The target is an MBL fold hydrolase from Bacillota, possibly one domain of the full protein: MKIDSIRVGFISTNCYLLCDEETGVCALIDPGDKPEQVADMVSRSGCRLEYILLTHGHFDHTTAVRPLLEKYPDVPVYIHEKDVTDQPPKHMDMMFSRLPEHNQRYYKEGDTLTLGSLTIRVMETPGHTQGSVCLLVGDVMFSGDTLFRGSCGRTDFAGGDPKAMLASLDRLAALPGNYKVYPGHEGATELDYERRVNPFMTRRLSL

The starting design is a 67-residue minibinder: QPTEEELKKVLAKLEKLLKNKKYDEAYDLMEKFKEENDVDDISDEDYMVFFLVEQLYKAKKTGGRIY

In silico complex, binder last:
């Protein structure tokens, strides 16, 4: 398994490329901007793109999806349905507008996706948004905007819920074993480190 | 409602200001434009620029996190 990343957009979102080198397939996670540079990362990997996976529906994680579908017209895009709307963005509710049926897919708690020899597991972690998920692959976690190094996502945007966030962080802390954590913003961390020092997991800070 | 040309011009100015991290100027420009124009009917993609201006401005003013 190989993980590449680029930082994209005005607020430096981490876009990840998850490659199964053994079978030559890959998935994009949170392509938030710079669709040409994201597509170039996919091309340079030598892997075939099988999925676009969204940790949540905020624009800074999703804005390159539609341009990327021009190059990859048959790629399914997965998101939790609670972050999807049929409403136009003029009524900004921090939601992802539904894609055409050909590309639109949904995942929820306990779902799995096969990526070559890899199994991607979906864990619902509401709080930043109602449809926020973490993606678990072996001992790796893509935490979106739920868990950051020493912090967590804001809960004061539309659909945010501070109690749900603290409960989701408790669920992450209760997972067996250690995880390398790849967040939506900032640098990577480890779940064992966050269990020990993260003030929202140790409850030294409240939301 | 603004004309398509008026909207395109203000969005280009806002995007440039955001790229240069001039959030106060972007916010002032957006608010002035909204005072003179009804923006309720503009497209999804265009409204996202206004939303981003508001969120980055508020984060700057509160000293809070952007995400």
């Amino acid at each position: 398994m190989k993980i590449d990343s680029i930082r994209v957009g005005f607020i430096s979102t981490n876009c990840y490329l998850l490659c199964d080198e053994e079978t030559g397939v890959c998935a994009l996670i949170d392509p938030g901007d710079k669709p040409e540079q994201v597509a170039d990362m996919v091309s340079r990997s030598g892997c075939r793109l099988e999925y676009i996976l969204l940790t949540h529906g905020h624009f800074d994680h999703t804005t390159a999806v539609r341009p990327l579908l021009e190059k990859y017209p048959d790629v399914p895009v997965y998101i939790h349905e609670k972050d999807v709307t049929d409403q136009p963005p003029k009524h900004m509710d921090m939601m992802f507008s539904r894609l055409p049926e050909h590309n639109q897919r949904y995942y929820k708690e306990g779902d799995t996706l096969t990526l070559g020899s890899l199994t991607i597991r979906v864990m619902e972690t509401p709080g930043h948004t109602q449809g926020s998920v973490c993606l678990l692959v072996g001992d790796v976690m893509f935490s979106g905007d739920t868990l950051f190094r020493g912090s967590c996502g804001r809960t004061d945007f539309a659909g945010g819920d501070p109690k749900a966030m603290l409960a989701s962080l408790d669920r992450l802390a209760a997972l067996p074993g250690n995880y390398k954590v790849y967040p939506g913003h900032e640098g990577a961390t480890e779940l064992d480190y966050e269990r020990r020092v993260n003030p929202f997991m140790t409850r030294r800070l409240s939301l | 409602q603004p004309t398509e040309e008026e909207l395109k011009k203000v969005l280009a100015k806002l995007e440039k200001l955001l790229k240069n991290k001039k959030y106060d100027e972007a916010y002032d420009l957006m608010e002035k434009f909204k005072e003179e124009n009804d923006v309720d009917d503009i497209s999804d993609e265009d409204y996202m620029v206004f939303f981003l201006v508001e969120q980055l401005y508020k984060a700057k003013k509160t000293g809070g996190r952007i995400y």

The site combines a helical stretch of the target, around Phe59, with loops bearing Phe10, Ile11, Lys90, Met92, Arg154 and Glu186. The binder meets it with its first and third helices, a connecting loop and its tail. All structures and binding outcomes here are computer predictions, not measurements. Each variant is built on, and compared with, the best design so far, called the template. Replacements are always in the binder.

Problem: What does Lys19Phe + Met48Tyr + Phe51Tyr + Arg65Trp do?

Solution: Computed binding goes down, and no reliable binding mode emerges. In the template, Lys19 lies against target Phe10, Met48 and Phe51 cover target Phe59 and Met92, and Arg65 hydrogen-bonds to the backbone of target Cys152. The new rings may fit poorly, but none can be singled out.

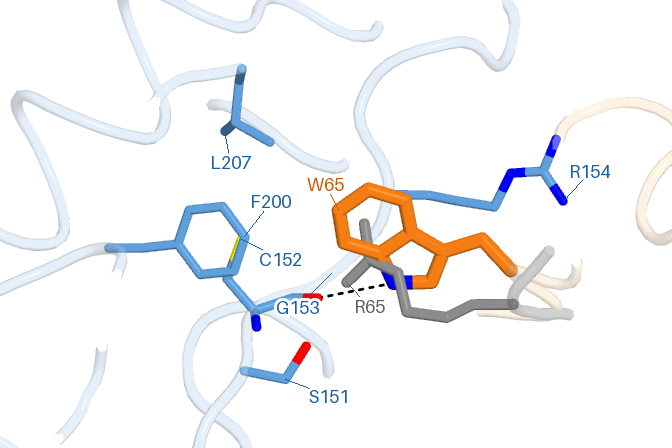
Arg65Trp near target Cys152 and Arg154, with the old side chain gray, the new one orange and target residues blue. These views use one predicted model apiece and draw its polar contacts as dashes; the text follows the consensus of the predictions, so the two can differ.

Problem: How does Asp41Glu + Tyr67Arg fare?

Solution: It scores below the template, with its placement uncertain. Glu41 retains the charge that pairs with target Lys90. Arg67 gives up a ring that rests against target Phe148 and His185, and may be repelled by target Arg154.

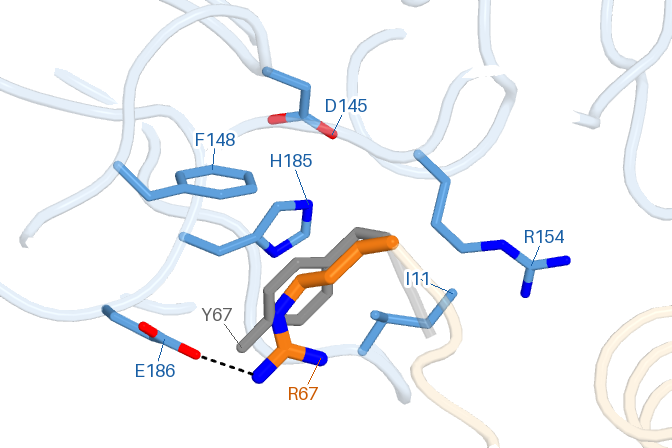
Tyr67Arg among target Phe148, Arg154, His185 and Glu186.

Problem: What follows from Asp41Ser + Ile42Val + Ser43Ala + Ala59Phe?

Solution: A predicted loss, without a trustworthy pose. Of these binder residues, only Asp41 has a steady contact in the template, a salt bridge to target Lys90 that serine cannot make. The others could act through the binder's shape.

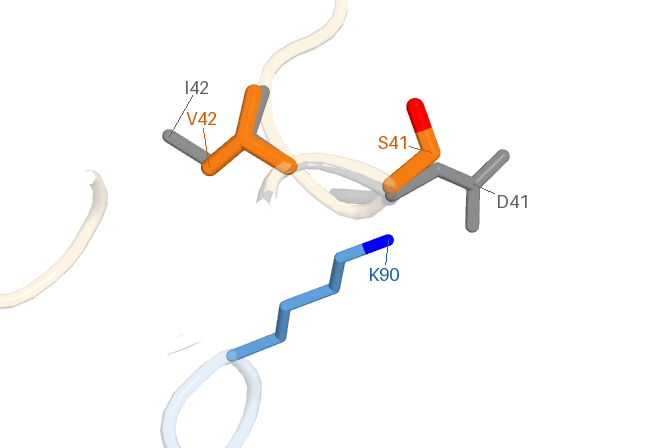
Ile42Val and Asp41Ser near target Lys90, with the variant laid onto the template's pose.

Problem: And Glu15Asp + Lys19Gln + Tyr67Gln?

Solution: The variant is predicted to bind worse and cannot be placed reliably. The first two replacements shorten side chains near target Phe10. Glutamine might mimic Tyr67's hydrogen bond to target Glu186, but lacks its broad aromatic face.

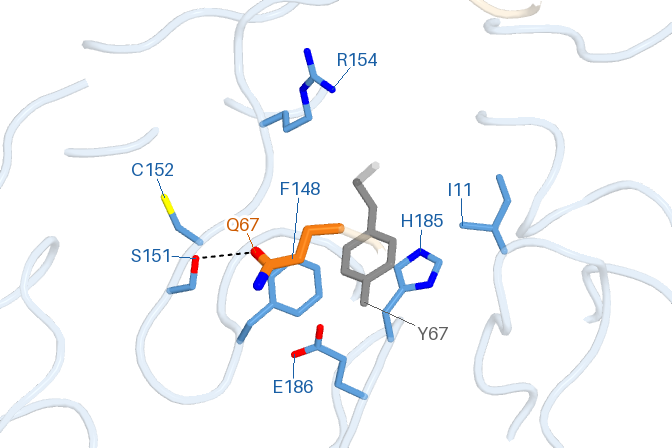
Tyr67Gln beside target Phe148, His185 and Glu186.

Problem: What comes of Asp40Asn + Met48Trp + Phe51Leu + Tyr67Glu?

Solution: The set is computed to be unfavorable, and the pose is unresolved. It reshapes both side chains covering target Phe59 and Met92, removes a charge near target Lys90, and puts an acid where tyrosine bonds to target Glu186. Any of these could contribute.

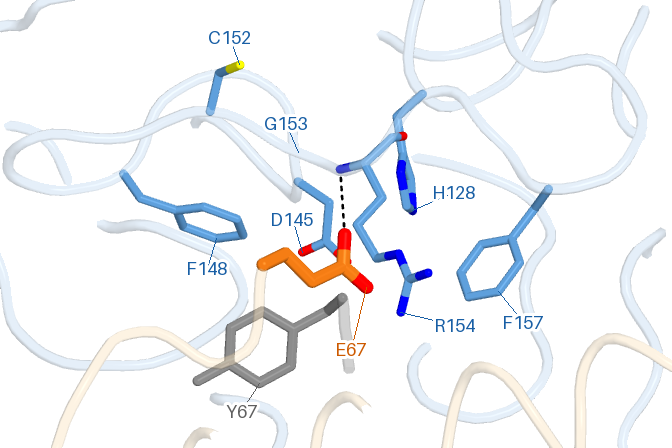
Tyr67Glu with target Phe148, Arg154 and Phe157.

Problem: What is the effect of Leu18Arg + Ile66Ala + Tyr67Ala?

Solution: Computed binding is about the same, so the template stays. The binder sits differently, and all three positions lose their contacts: Leu18 with target Phe10, Ile66 with target Ile11, and Tyr67 with target Phe148, His185 and Glu186. The tie therefore says little about their worth in the original pose.

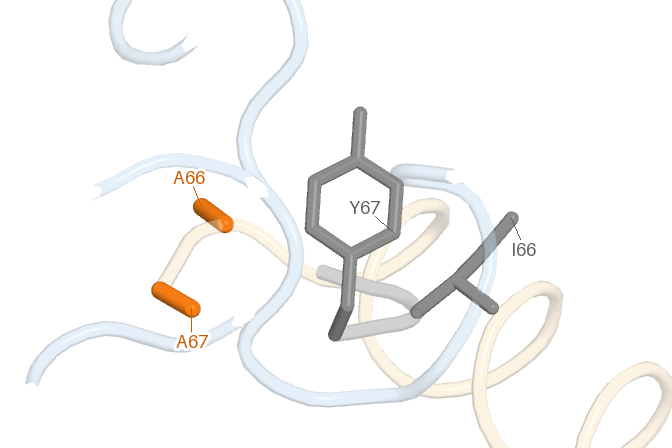
Tyr67Ala and Ile66Ala, with the old binder laid onto the new pose and no target residue close enough to draw.

Problem: How does Leu18Pro + Asp44Trp + Arg65Trp compare?

Solution: It scores below the template, with no dependable pose. Proline may distort the first helix where Leu18 meets target Phe10. The tryptophans replace a small acid beside target Pro89 and an arginine lying along target Arg154.

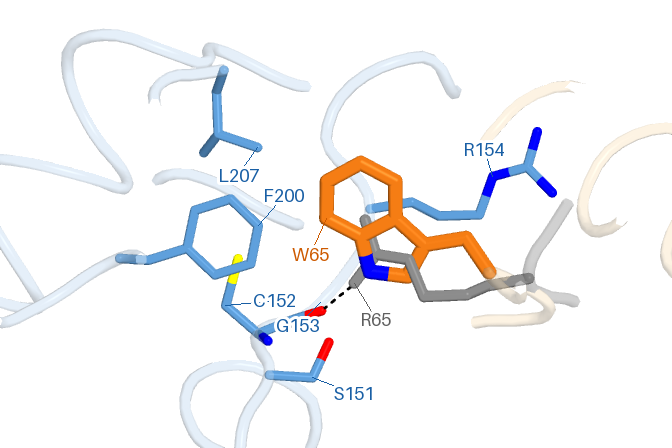
Arg65Trp next to target Cys152, Gly153 and Arg154.

Problem: What happens with Met48Glu + Tyr67Ser?

Solution: Computed binding falls, and the docking is uncertain. Glutamate brings charge to a position facing the hydrophobic target Phe59 and Met92, while serine is probably too small to fill the tyrosine's place.

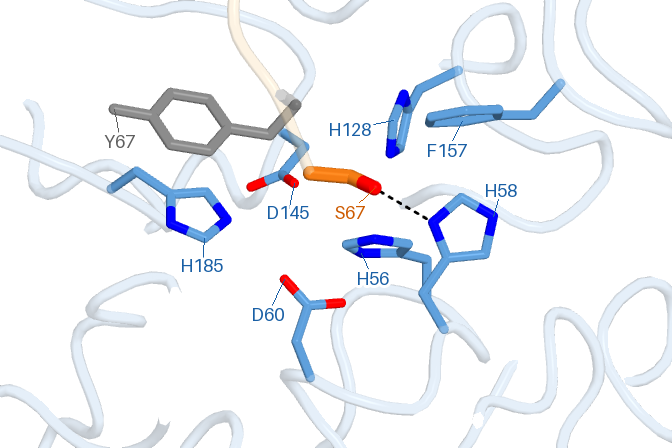
Tyr67Ser with target His128, Asp145 and His185.

Problem: Where does Phe51Pro + Arg65Gly lead?

Solution: To a predicted loss, with no credible placement. Proline removes a ring contacting target Phe59, Met92 and Met94, and may kink the third helix. Glycine has no side chain to reach target Cys152 and could loosen the tail.

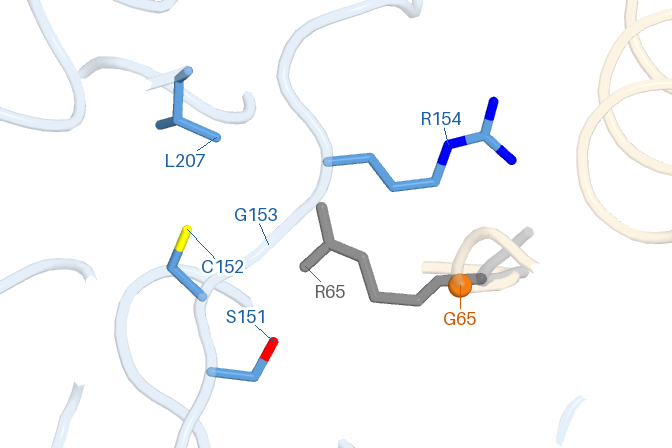
Arg65Gly near target Cys152 and Arg154.

Problem: What does Lys19Tyr + Phe51Leu + Gln55Val + Lys58Asp do?

Solution: Computed binding goes up sharply, and this becomes the template. Lys58 had no steady partner, whereas Asp58 forms a salt bridge with target Arg154. Val55 meets target Phe59, where Gln55 met target Phe157. Leu51 keeps Phe59 but releases the target methionines, and Tyr19 only grazes target Phe10. Elsewhere, binder Asp44 leaves target Pro89 to pair with target Arg66. Better charge matching and hydrophobic fit are plausible causes, though the replacements share the credit.

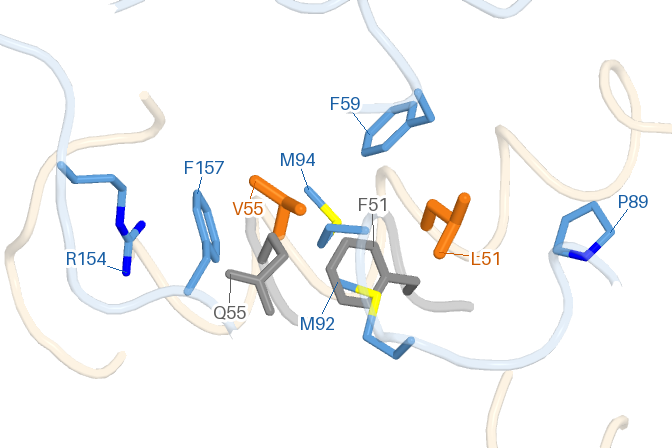
Phe51Leu and Gln55Val among target Phe59, Met92, Met94 and Phe157.

Problem: How does Asp44Tyr + Leu51Asn + Arg65Pro fare?

Solution: It is predicted to bind better and is carried forward. Tyr44 trades the salt bridge to target Arg66 for contact with target Phe59, Thr63 and Met92 and a hydrogen bond to target Thr62, so both its ring and its hydroxyl seem useful. Asn51 still touches target Phe59. Pro65 loses the bond to target Cys152 but keeps the backbone bond to target Arg154, perhaps while stiffening the tail.

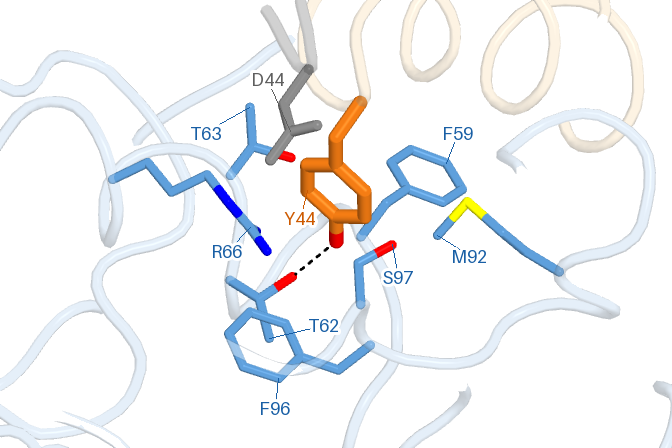
Asp44Tyr among target Phe59, Thr62, Arg66 and Met92.

Problem: What about Met48Ala + Ile66Pro?

Solution: The pair is a predicted gain and gives the next template. Ala48 keeps target Phe59 but no longer reaches target Thr63, and Pro66 takes over the contact with target Ile11. Binder Tyr44 shifts from target Phe59 and Thr63 toward Phe96, and binder Glu15 settles against target Phe10. Less bulk at 48 may let the helix seat better, or the proline may steady the tail.

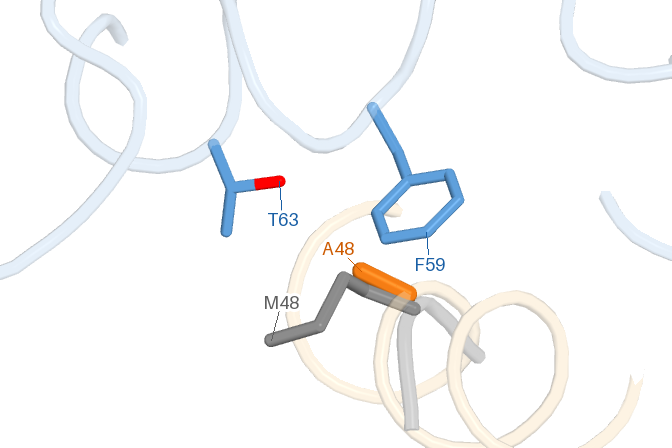
Met48Ala beside target Phe59 and Thr63.

Problem: What results from Glu15Gln + Tyr47Lys + Tyr67Glu?

Solution: A large predicted loss. Gln15 lets go of target Phe10, and Lys47 loses the tyrosine's contact with target Pro89 and Lys90, perhaps repelled by the latter. Glu67 keeps the backbone bond to target Arg154 and still touches target Phe148 and His185, but the hydrogen bond to target Glu186 gives way to neighboring negative charges.

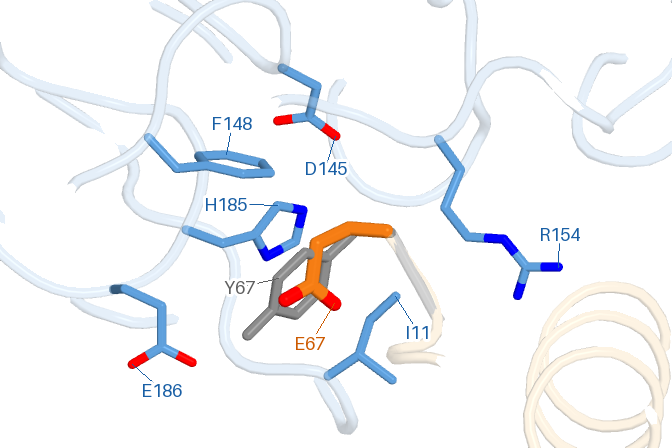
Tyr67Glu among target Phe148, Arg154, His185 and Glu186.

Problem: How does Leu18Tyr + Asp40Leu + Ile42Leu + Tyr44Phe compare?

Solution: It is computed to be unfavorable. Tyr18 still meets target Phe10, and Leu42 stays peripheral, but Leu40 forfeits a salt bridge to target Lys90. Lacking a hydroxyl, Phe44 loses the bond to target Thr62 and moves from target Met92 and Phe96 toward Arg66 and Pro89. Binder Glu45 also loses its salt bridge to target Arg66. These polar contacts may have held the edge of the interface in place.

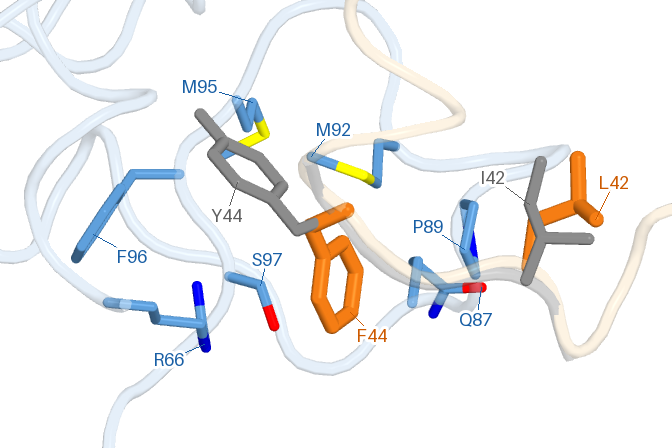
Tyr44Phe and Ile42Leu near target Arg66, Pro89, Met92 and Phe96.

Problem: What does Glu45Thr + Leu56Tyr bring?

Solution: The variant scores far below the template. Tyr56 keeps target Ile11 and adds contact with target Phe10, including a hydrogen bond to its backbone. However, the short, neutral Thr45 gives up the salt bridge to target Arg66 and only brushes target Thr63 and Pro67. That loss may outweigh the additions, or the larger residue at 56 may itself be costly.

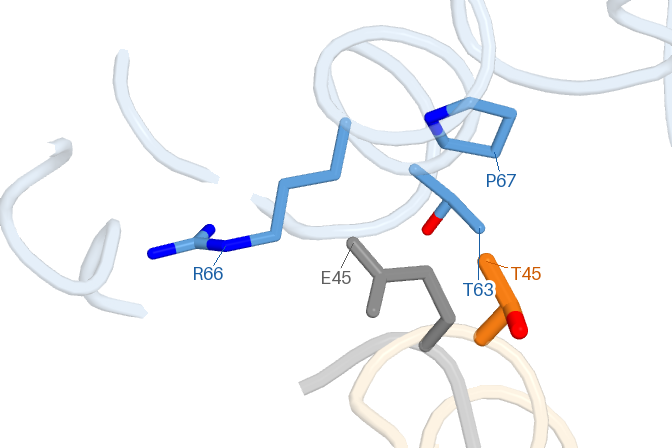
Glu45Thr near target Thr63, Arg66 and Pro67.

Problem: What follows from Tyr19Leu + Tyr44Trp + Glu45His + Pro66Trp?

Solution: Computed binding drops steeply. Leu19 makes fuller contact with target Phe10, and Trp66 keeps target Ile11, although binder Leu56 loses it. Trp44 hydrogen-bonds to target Ser97 instead of Thr62 and leaves target Phe96. His45 makes no salt bridge to target Arg66. Losing the original partners of 44 and 45 is a plausible cause, though it is not isolated.

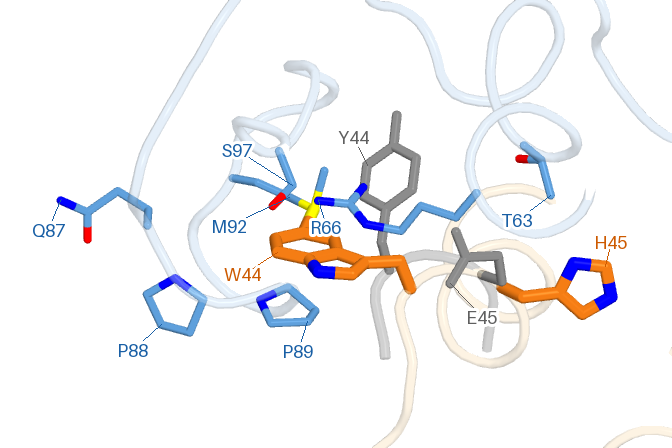
Tyr44Trp and Glu45His near target Thr63, Arg66, Met92 and Ser97.

The best design is the template that Met48Ala + Ile66Pro produced. It has a confidently modelled interface and is predicted to bind far better than the start. It carries Lys19Tyr + Asp44Tyr + Met48Ala + Phe51Asn + Gln55Val + Lys58Asp + Arg65Pro + Ile66Pro: QPTEEELKKVLAKLEKLLYNKKYDEAYDLMEKFKEENDVDDISYEDYAVFNLVEVLYDAKKTGGPPY

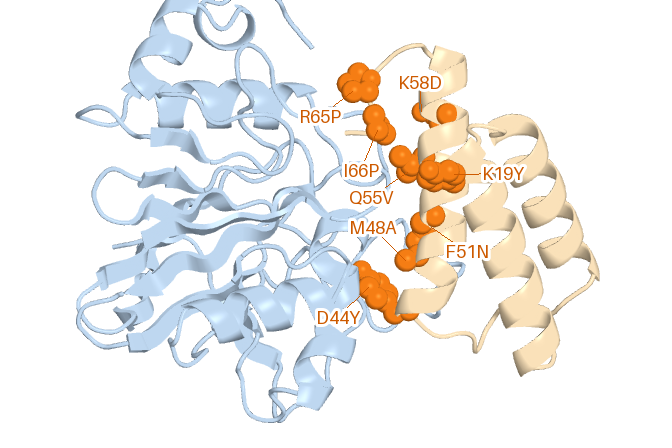
The whole final complex, with the target pale blue, the binder pale orange and side chains that differ from the start as orange spheres.

Since replacements always came in groups, the preferences at single positions are inferences. The predictions favor compact side chains around target Phe59, supplied by binder Ala48, Asn51, Leu52 and Val55, while binder Leu18, Leu56 and Pro66 give hydrophobic cover to target Phe10 and Ile11. Around that center they favor acids at binder positions 40, 45 and 58, facing target Lys90, Arg66 and Arg154 respectively.

They also favor tyrosine at binder positions 44, 47 and 67. Tyr44 bonds to target Thr62 beside Met92 and Phe96, Tyr47 rests against target Pro89 and Lys90, and Tyr67 covers target Phe148 and His185 while bonding to Glu186. The tail holds target Arg154 through its backbone and accepts proline at 65 and 66. The predictions argue against prolines within the binder's helices, an acid facing target Glu186, and exchanging salt bridges or tyrosine hydroxyls for mere bulk.